# Side-chain replacements in a minibinder against UPF0102 protein XF_0554

The target was the bacterial UPF0102 protein XF_0554.

Target sequence: MLNRRECGAAVEVAARRHLERAGLRWLASNVCFRGGELDLVMYDVMSVVFVEVRYRQQENHGSAAQSVDRRKRRKLVMAAQLFLQRHPFLAQVPCRFDVVEGAGRPLQLHWIRDAFRLDDC

Starting binder: SRVRRLIRKILRLGRNFKKRIRSFREKYESEGASREELESFAEEVRLFLPMMGSSLEALREAIERALRQ

A model of the two together, with the target as the first chain:
Amino acid sequence: MLNRRECGAAVEVAARRHLERAGLRWLASNVCFRGGELDLVMYDVMSVVFVEVRYRQQENHGSAAQSVDRRKRRKLVMAAQLFLQRHPFLAQVPCRFDVVEGAGRPLQLHWIRDAFRLDDC
Amino acid sequence: SRVRRLIRKILRLGRNFKKRIRSFREKYESEGASREELESFAEEVRLFLPMMGSSLEALREAIERALRQ
């Protein structure tokens, strides 16, 4: 039986595959900075896409955007800004934040595009 | 048009990366690059490849669509 970290890693792999099948290109995973981390960084030709991956053990009711609280959004925005600063050639490339929520057995994924913006802190 | 927008984005991405190449070259030629600096630049190249590649693929598709009209 998988532990919580192995289950979380499986959800992140599934999320990446789901996004790749939709045409996004993978840039990075599990990028850590002080005060925050980025689960997935993808590219959709128009934007750098920062993806938060979540697993829920219960049936979902409500928007994934509403489930990412303000403190978590601030940490994600801070981490995204540091990622962009680390890679100056990304200057002025638009970015967005998406959420992929996994739930159930078998695992089902729900992708929420543009779940919040940089200024939602 | 989509073709025009993609060309503009590709040129911007290319100009930004050209600046990084030029900056790295100047550092390398004047002082040499540490292992950390080489690894950092290699990571920038690694990021650039899929971004430019997918953008060029999108441009090809947009041109093909325009030719079918």
């Amino acid at each position: 039986m998988l532990n919580r970290r192995e289950c979380g890693a499986a959800v992140e792999v599934a999320a990446r595959r789901h996004l790749e099948r939709a045409g996004l290109r993978w840039l990075a995973s599990n990028v850590c900075f002080r005060g925050g981390e980025l689960d997935l960084v993808m590219y959709d030709v128009m934007s750098v896409v920062f993806v938060e991956v979540r697993y829920r053990q219960q049936e979902n009711h409500g928007s994934a955007a509403q489930s990412v609280d303000r403190r978590k959004r601030r940490k994600l925005v801070m981490a995204a800004q540091l990622f962009l600063q680390r890679h100056p050639f990304l200057a002025q490339v638009p970015c967005r934040f998406d959420v992929v929520e996994g739930a159930g057995r078998p695992l089902q994924l729900h992708w929420i595009r543009d779940a919040f913006r940089l200024d939602d802190c | 048009s989509r073709v025009r927008r993609l060309i503009r984005k590709i040129l911007r991405l290319g100009r930004n990366f050209k600046k990084r190449i030029r900056s790295f070259r100047e550092k390398y030629e004047s002082e040499g690059a540490s292992r950390e600096e080489l690894e950092s630049f290699a990571e920038e190249v690694r990021l650039f490849l899929p971004m430019m590649g997918s953008s060029l693929e999108a441009l090809r598709e947009a041109i093909e669509r325009a030719l079918r009209q």

All structures and outcomes here were computed, and none was measured in the laboratory.

## Serine in place of Asn16

Serine in place of Asn16, on the binder's first helix, left predicted binding about the same. Asparagine had touched target Phe89 and hydrogen-bonded to the backbone of target Phe89 and Ala91. Serine kept only the bond to Phe89, while binder Arg20 lost contact with target Pro88 and Phe89. These interactions appeared dispensable. The starting binder remained the parent, the best design so far and the basis for the next replacement.

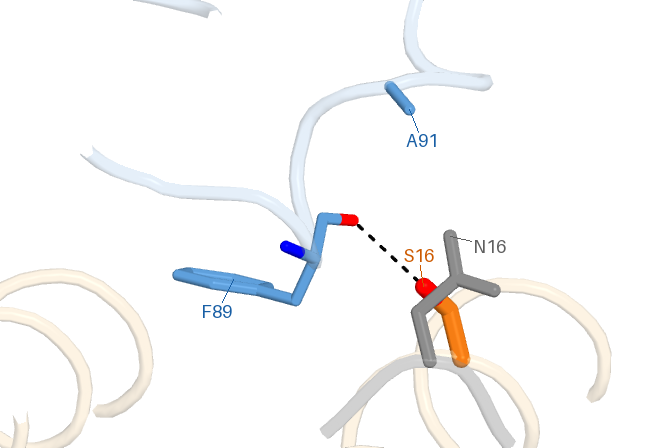
Serine in place of Asn16 near target Phe89 and Ala91, with the old side chain gray, the new one orange and target residues blue. In every panel, a dashed line is a polar contact in that particular model; only those that persist from model to model count as bonds in the text.

## Leucine in place of Phe17, isoleucine in place of Arg20

Leucine in place of Phe17, together with isoleucine in place of Arg20, gave a predicted loss. In the parent, both first-helix residues lay against target Phe89, and Arg20 also reached target Pro88. The design could not be placed reliably on the target, and neither replacement could be blamed individually.

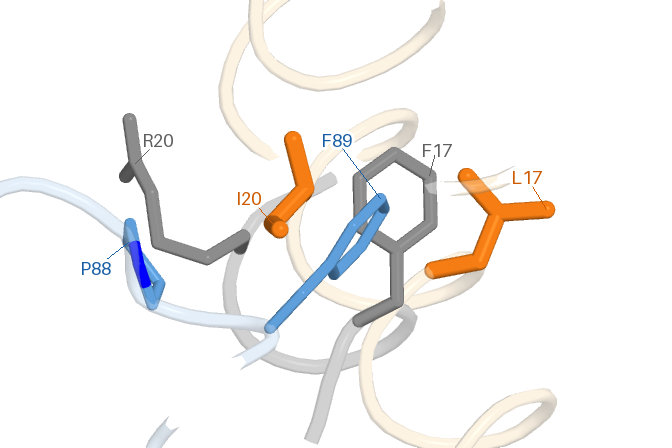
Leucine in place of Phe17 and isoleucine in place of Arg20, beside target Pro88 and Phe89.

## Isoleucine in place of Ser54

A large predicted loss followed from isoleucine in place of Ser54, on the second helix. Serine had rested against target Arg25, whereas the new design had no dependable binding geometry. A branched, nonpolar side chain may have been too bulky there.

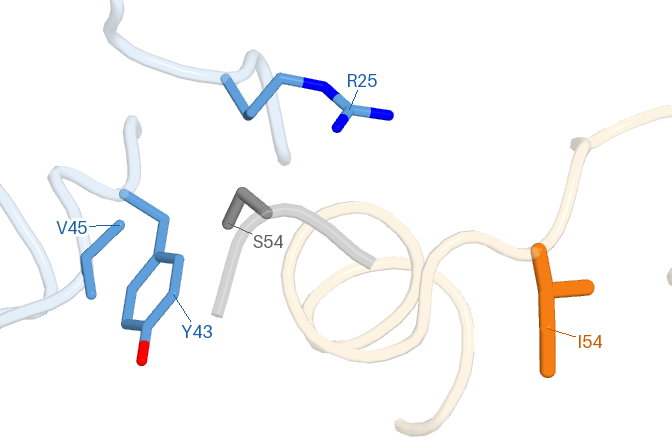
Isoleucine in place of Ser54, overlaid on the parent's pose, with target Arg25, Tyr43 and Val45.

## Glutamate in place of Ser54

Glutamate in place of Ser54 produced a predicted loss. An acid might have paired with serine's neighbor, target Arg25, but the modelled complex was too uncertain to show this. Since larger side chains of very different chemistry both fared worse, size seemed a plausible constraint, and serine stayed.

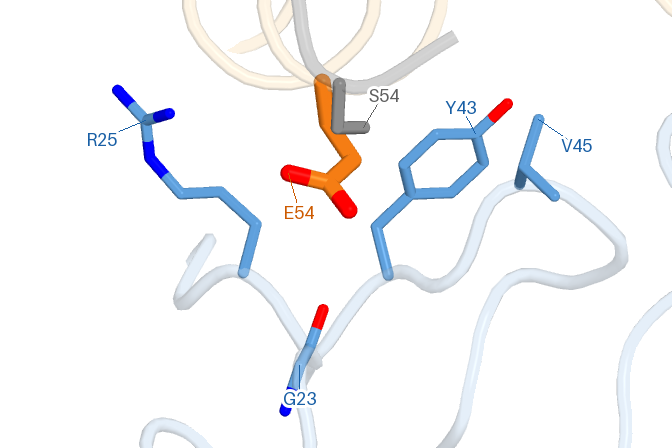
Glutamate in place of Ser54, with target Gly23, Arg25, Tyr43 and Val45.

## Phenylalanine in place of Leu13, tryptophan in place of Asn16

Combining phenylalanine in place of Leu13 with tryptophan in place of Asn16 led to a predicted loss. Both original residues had touched target Phe89, and no trustworthy arrangement emerged for their replacements. The added rings may have crowded that spot, although their effects were not separated.

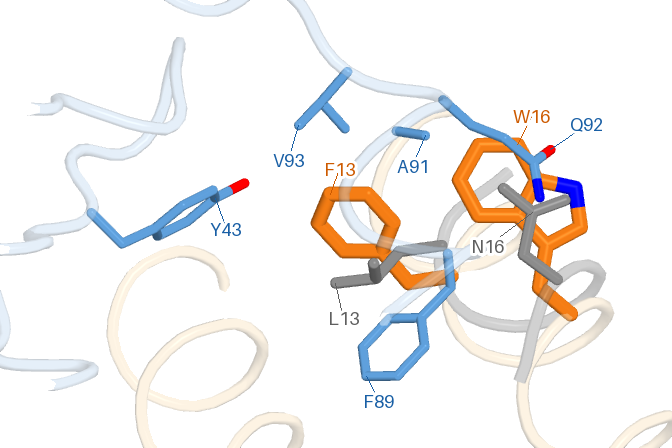
Phenylalanine in place of Leu13 and tryptophan in place of Asn16, with target Tyr43, Phe89, Ala91, Gln92 and Val93.

## Aspartate in place of Glu44

Aspartate in place of Glu44, on the second helix, brought a large predicted gain. Glutamate had leaned on target Phe89. Aspartate preserved that contact and added a hydrogen bond to target His87, although binder Arg20 parted from target Pro88 and Phe89. Being one methylene shorter, aspartate probably held the same charged group at a better distance from the histidine. This design became the parent.

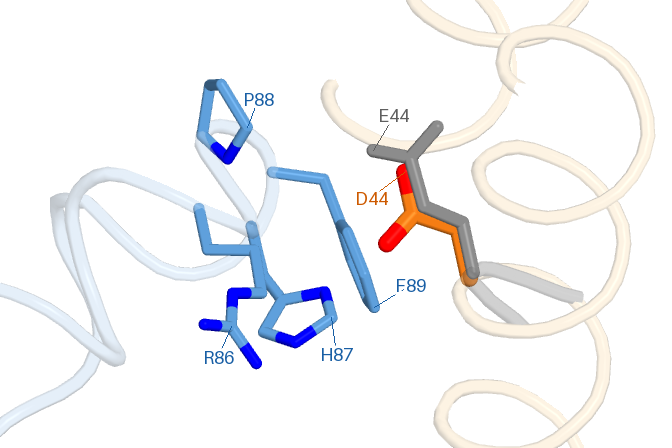
Aspartate in place of Glu44, with target Arg86, His87, Pro88 and Phe89.

## Serine in place of Asn16, alongside Asp44

On the new parent, serine in place of Asn16 made no appreciable predicted difference. Serine stayed against target Phe89 but gave up asparagine's hydrogen bond to its backbone, again suggesting that polar contacts from this position mattered little. The parent kept Asn16.

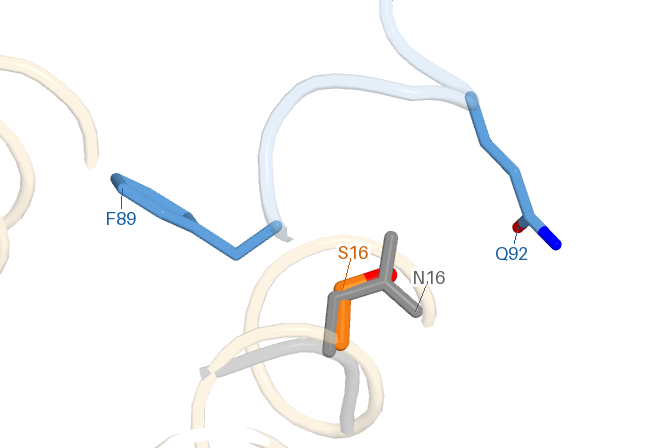
Serine in place of Asn16, near target Phe89 and Gln92.

## Leucine in place of Asp44, asparagine in place of Ser55

Leucine in place of Asp44, paired with asparagine in place of Ser55, caused a large predicted loss. In the parent, these second-helix residues hydrogen-bonded to target His87 and Tyr43, respectively. How the new design sat on the target was unresolved. Leucine's side chain cannot form hydrogen bonds, and asparagine is longer than serine, so either or both could have been responsible.

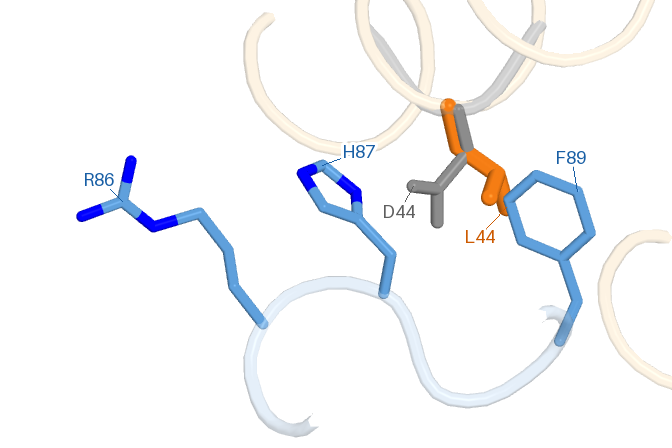
Leucine in place of Asp44, overlaid on the parent's pose, with target Arg86, His87 and Phe89.

## Valine in place of Pro50

With valine in place of Pro50, the design showed a predicted gain. Proline had contacted Leu27 on a target strand, and valine reached both Leu27 and Arg25. Binder Met51 also picked up target Val93, and binder Ser54 met target Tyr43. Meanwhile, binder Asn16 lost its hydrogen bond to the target's Phe89 backbone, and binder Glu57 lost its salt bridge with target Arg25.

Broader packing apparently outweighed these polar losses, and removing a proline may also have eased strain in the second helix. Val50 joined Asp44 in the parent.

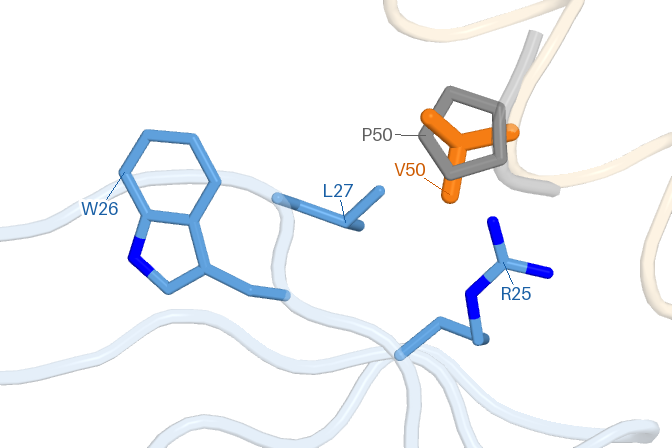
Valine in place of Pro50, with target Arg25, Trp26 and Leu27.

## Tyrosine in place of Phe48

Tyrosine in place of Phe48 was predicted to be neutral. Either ring on the second helix lay against target Phe89, and the added hydroxyl found no target partner. Phenylalanine was retained.

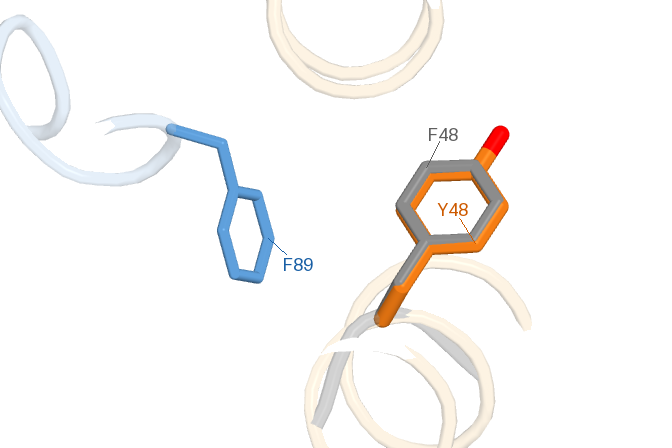
Tyrosine in place of Phe48, beside target Phe89.

## Tyrosine in place of Val50

Tyrosine in place of Val50 resulted in a large predicted loss. The ring kept valine's contacts with target Arg25 and Leu27 and added Trp26, while binder Asn16 regained hydrogen bonds to the target backbone at Phe89 and Ala91. Only the contact of binder Met51 with target Val93 disappeared, so the contacts did not readily explain the size of the loss. Perhaps the bulky ring disturbed how the helix was seated.

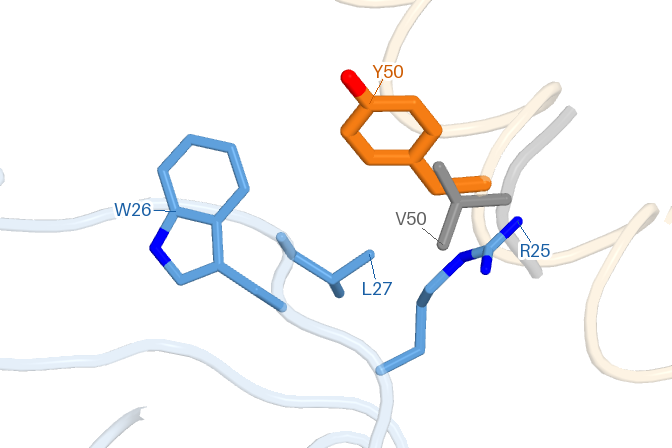
Tyrosine in place of Val50, with target Arg25, Trp26 and Leu27.

## Phenylalanine in place of Lys9, serine in place of Asn16

Phenylalanine in place of Lys9 and serine in place of Asn16 together yielded a predicted gain. From the first helix, lysine had reached only target Met46, whereas phenylalanine met target Tyr43, Met46 and Val93, a largely hydrophobic patch suited to an uncharged ring. Serine, like asparagine, touched target Phe89. Its neutrality in earlier parents pointed to Phe9 as the likelier cause, though Phe9 was never tested alone. Both replacements were carried forward.

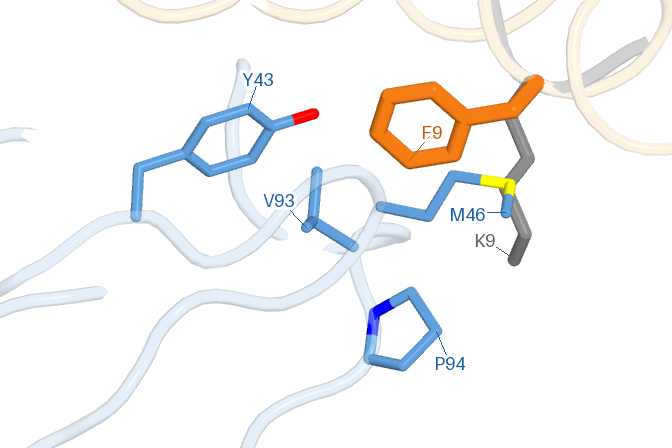
Phenylalanine in place of Lys9, with target Tyr43, Met46, Val93 and Pro94.

## Serine in place of Leu47

A predicted loss accompanied serine in place of Leu47. From the second helix, leucine had spanned target Leu27, His87 and Phe89, but serine only grazed Leu27 and Phe89. The small polar side chain probably left a gap, which a new contact between binder Arg46 and target Trp26 did not offset.

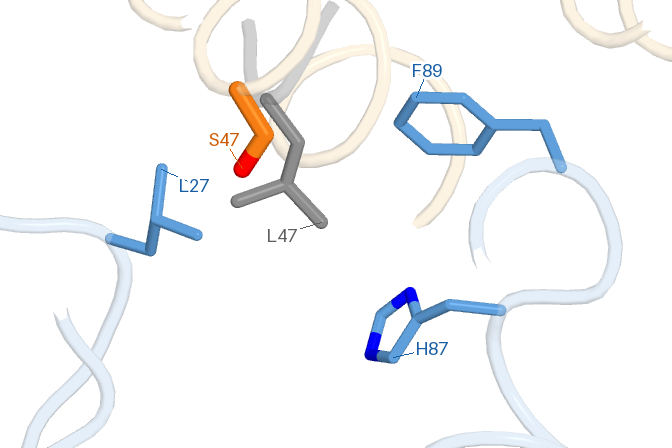
Serine in place of Leu47, with target Leu27, His87 and Phe89.

## Alanine in place of Gly14

Predicted binding held steady with alanine in place of Gly14. Neither residue made consistent contact with the target from this first-helix position. Alanine generally favors helices more than glycine does, but no benefit showed here, and the parent was unchanged.

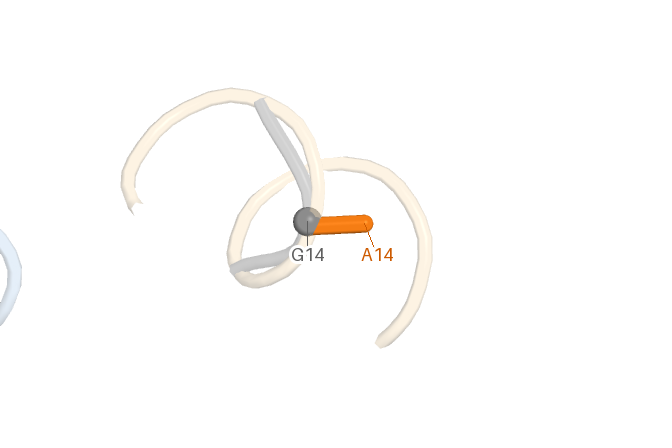
Alanine in place of Gly14, with no target residue near enough to draw.

## Methionine in place of Arg5

Methionine in place of Arg5 gave neither a predicted gain nor a loss, and was not adopted. Near the start of the first helix, both side chains merely brushed target Met46, probably too lightly for their chemistry to matter.

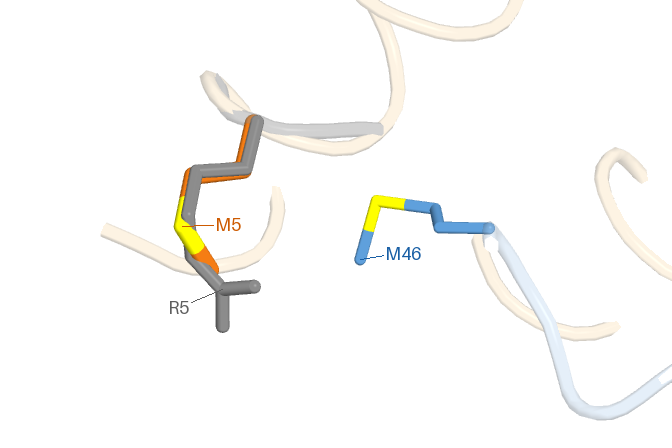
Methionine in place of Arg5, near target Met46.

## Isoleucine in place of Val50

Isoleucine in place of Val50 roughly matched the parent in predicted binding, so valine stayed. Both residues contacted target Arg25 and Leu27. The position seemed to have room for an extra carbon without profiting from it.

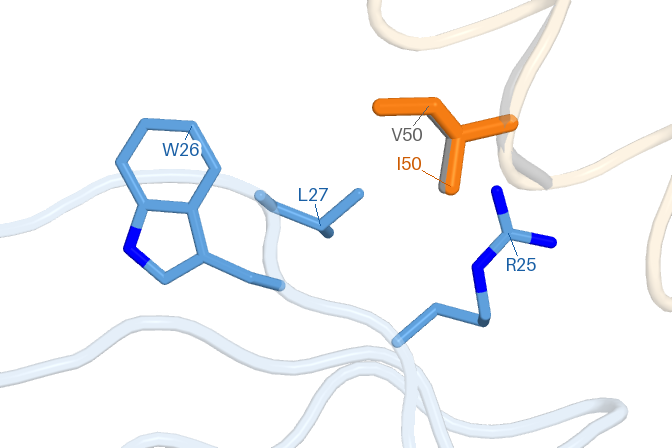
Isoleucine in place of Val50, with target Arg25, Trp26 and Leu27.

## The best design and what the predictions favored

The best design carried phenylalanine in place of Lys9, serine in place of Asn16, aspartate in place of Glu44 and valine in place of Pro50. It showed a large predicted gain over the start, and its interface was modelled with confidence.

Final binder: SRVRRLIRFILRLGRSFKKRIRSFREKYESEGASREELESFAEDVRLFLVMMGSSLEALREAIERALRQ

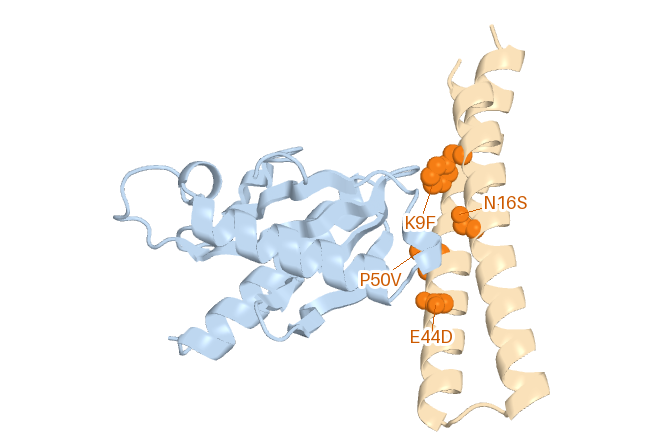
The final complex, with the target pale blue, the binder pale orange and side chains that differ from the start as orange spheres.

The predictions favored a mostly hydrophobic binding face. Binder Leu13, Phe17, Leu47 and an aromatic residue at position 48 surrounded target Phe89. Binder Phe9 covered target Tyr43, Met46 and Val93, while binder Met51 bridged target Leu27, Tyr43, Leu90 and Val93. At binder position 50, valine or isoleucine suited target Arg25 and Leu27.

The favored polar side chains were short: binder Asp44 hydrogen-bonded to target His87, and binder Ser55 to target Tyr43, with Ser54 alongside. Binder position 16 accepted serine or asparagine, and the replacements at 5 and 14 made little difference.

The predictions argued against isoleucine or glutamate at binder position 54, proline or tyrosine at 50, and serine at 47. They also disfavored three combinations whose members were not tested separately: Leu17 with Ile20, Phe13 with Trp16, and Leu44 with Asn55.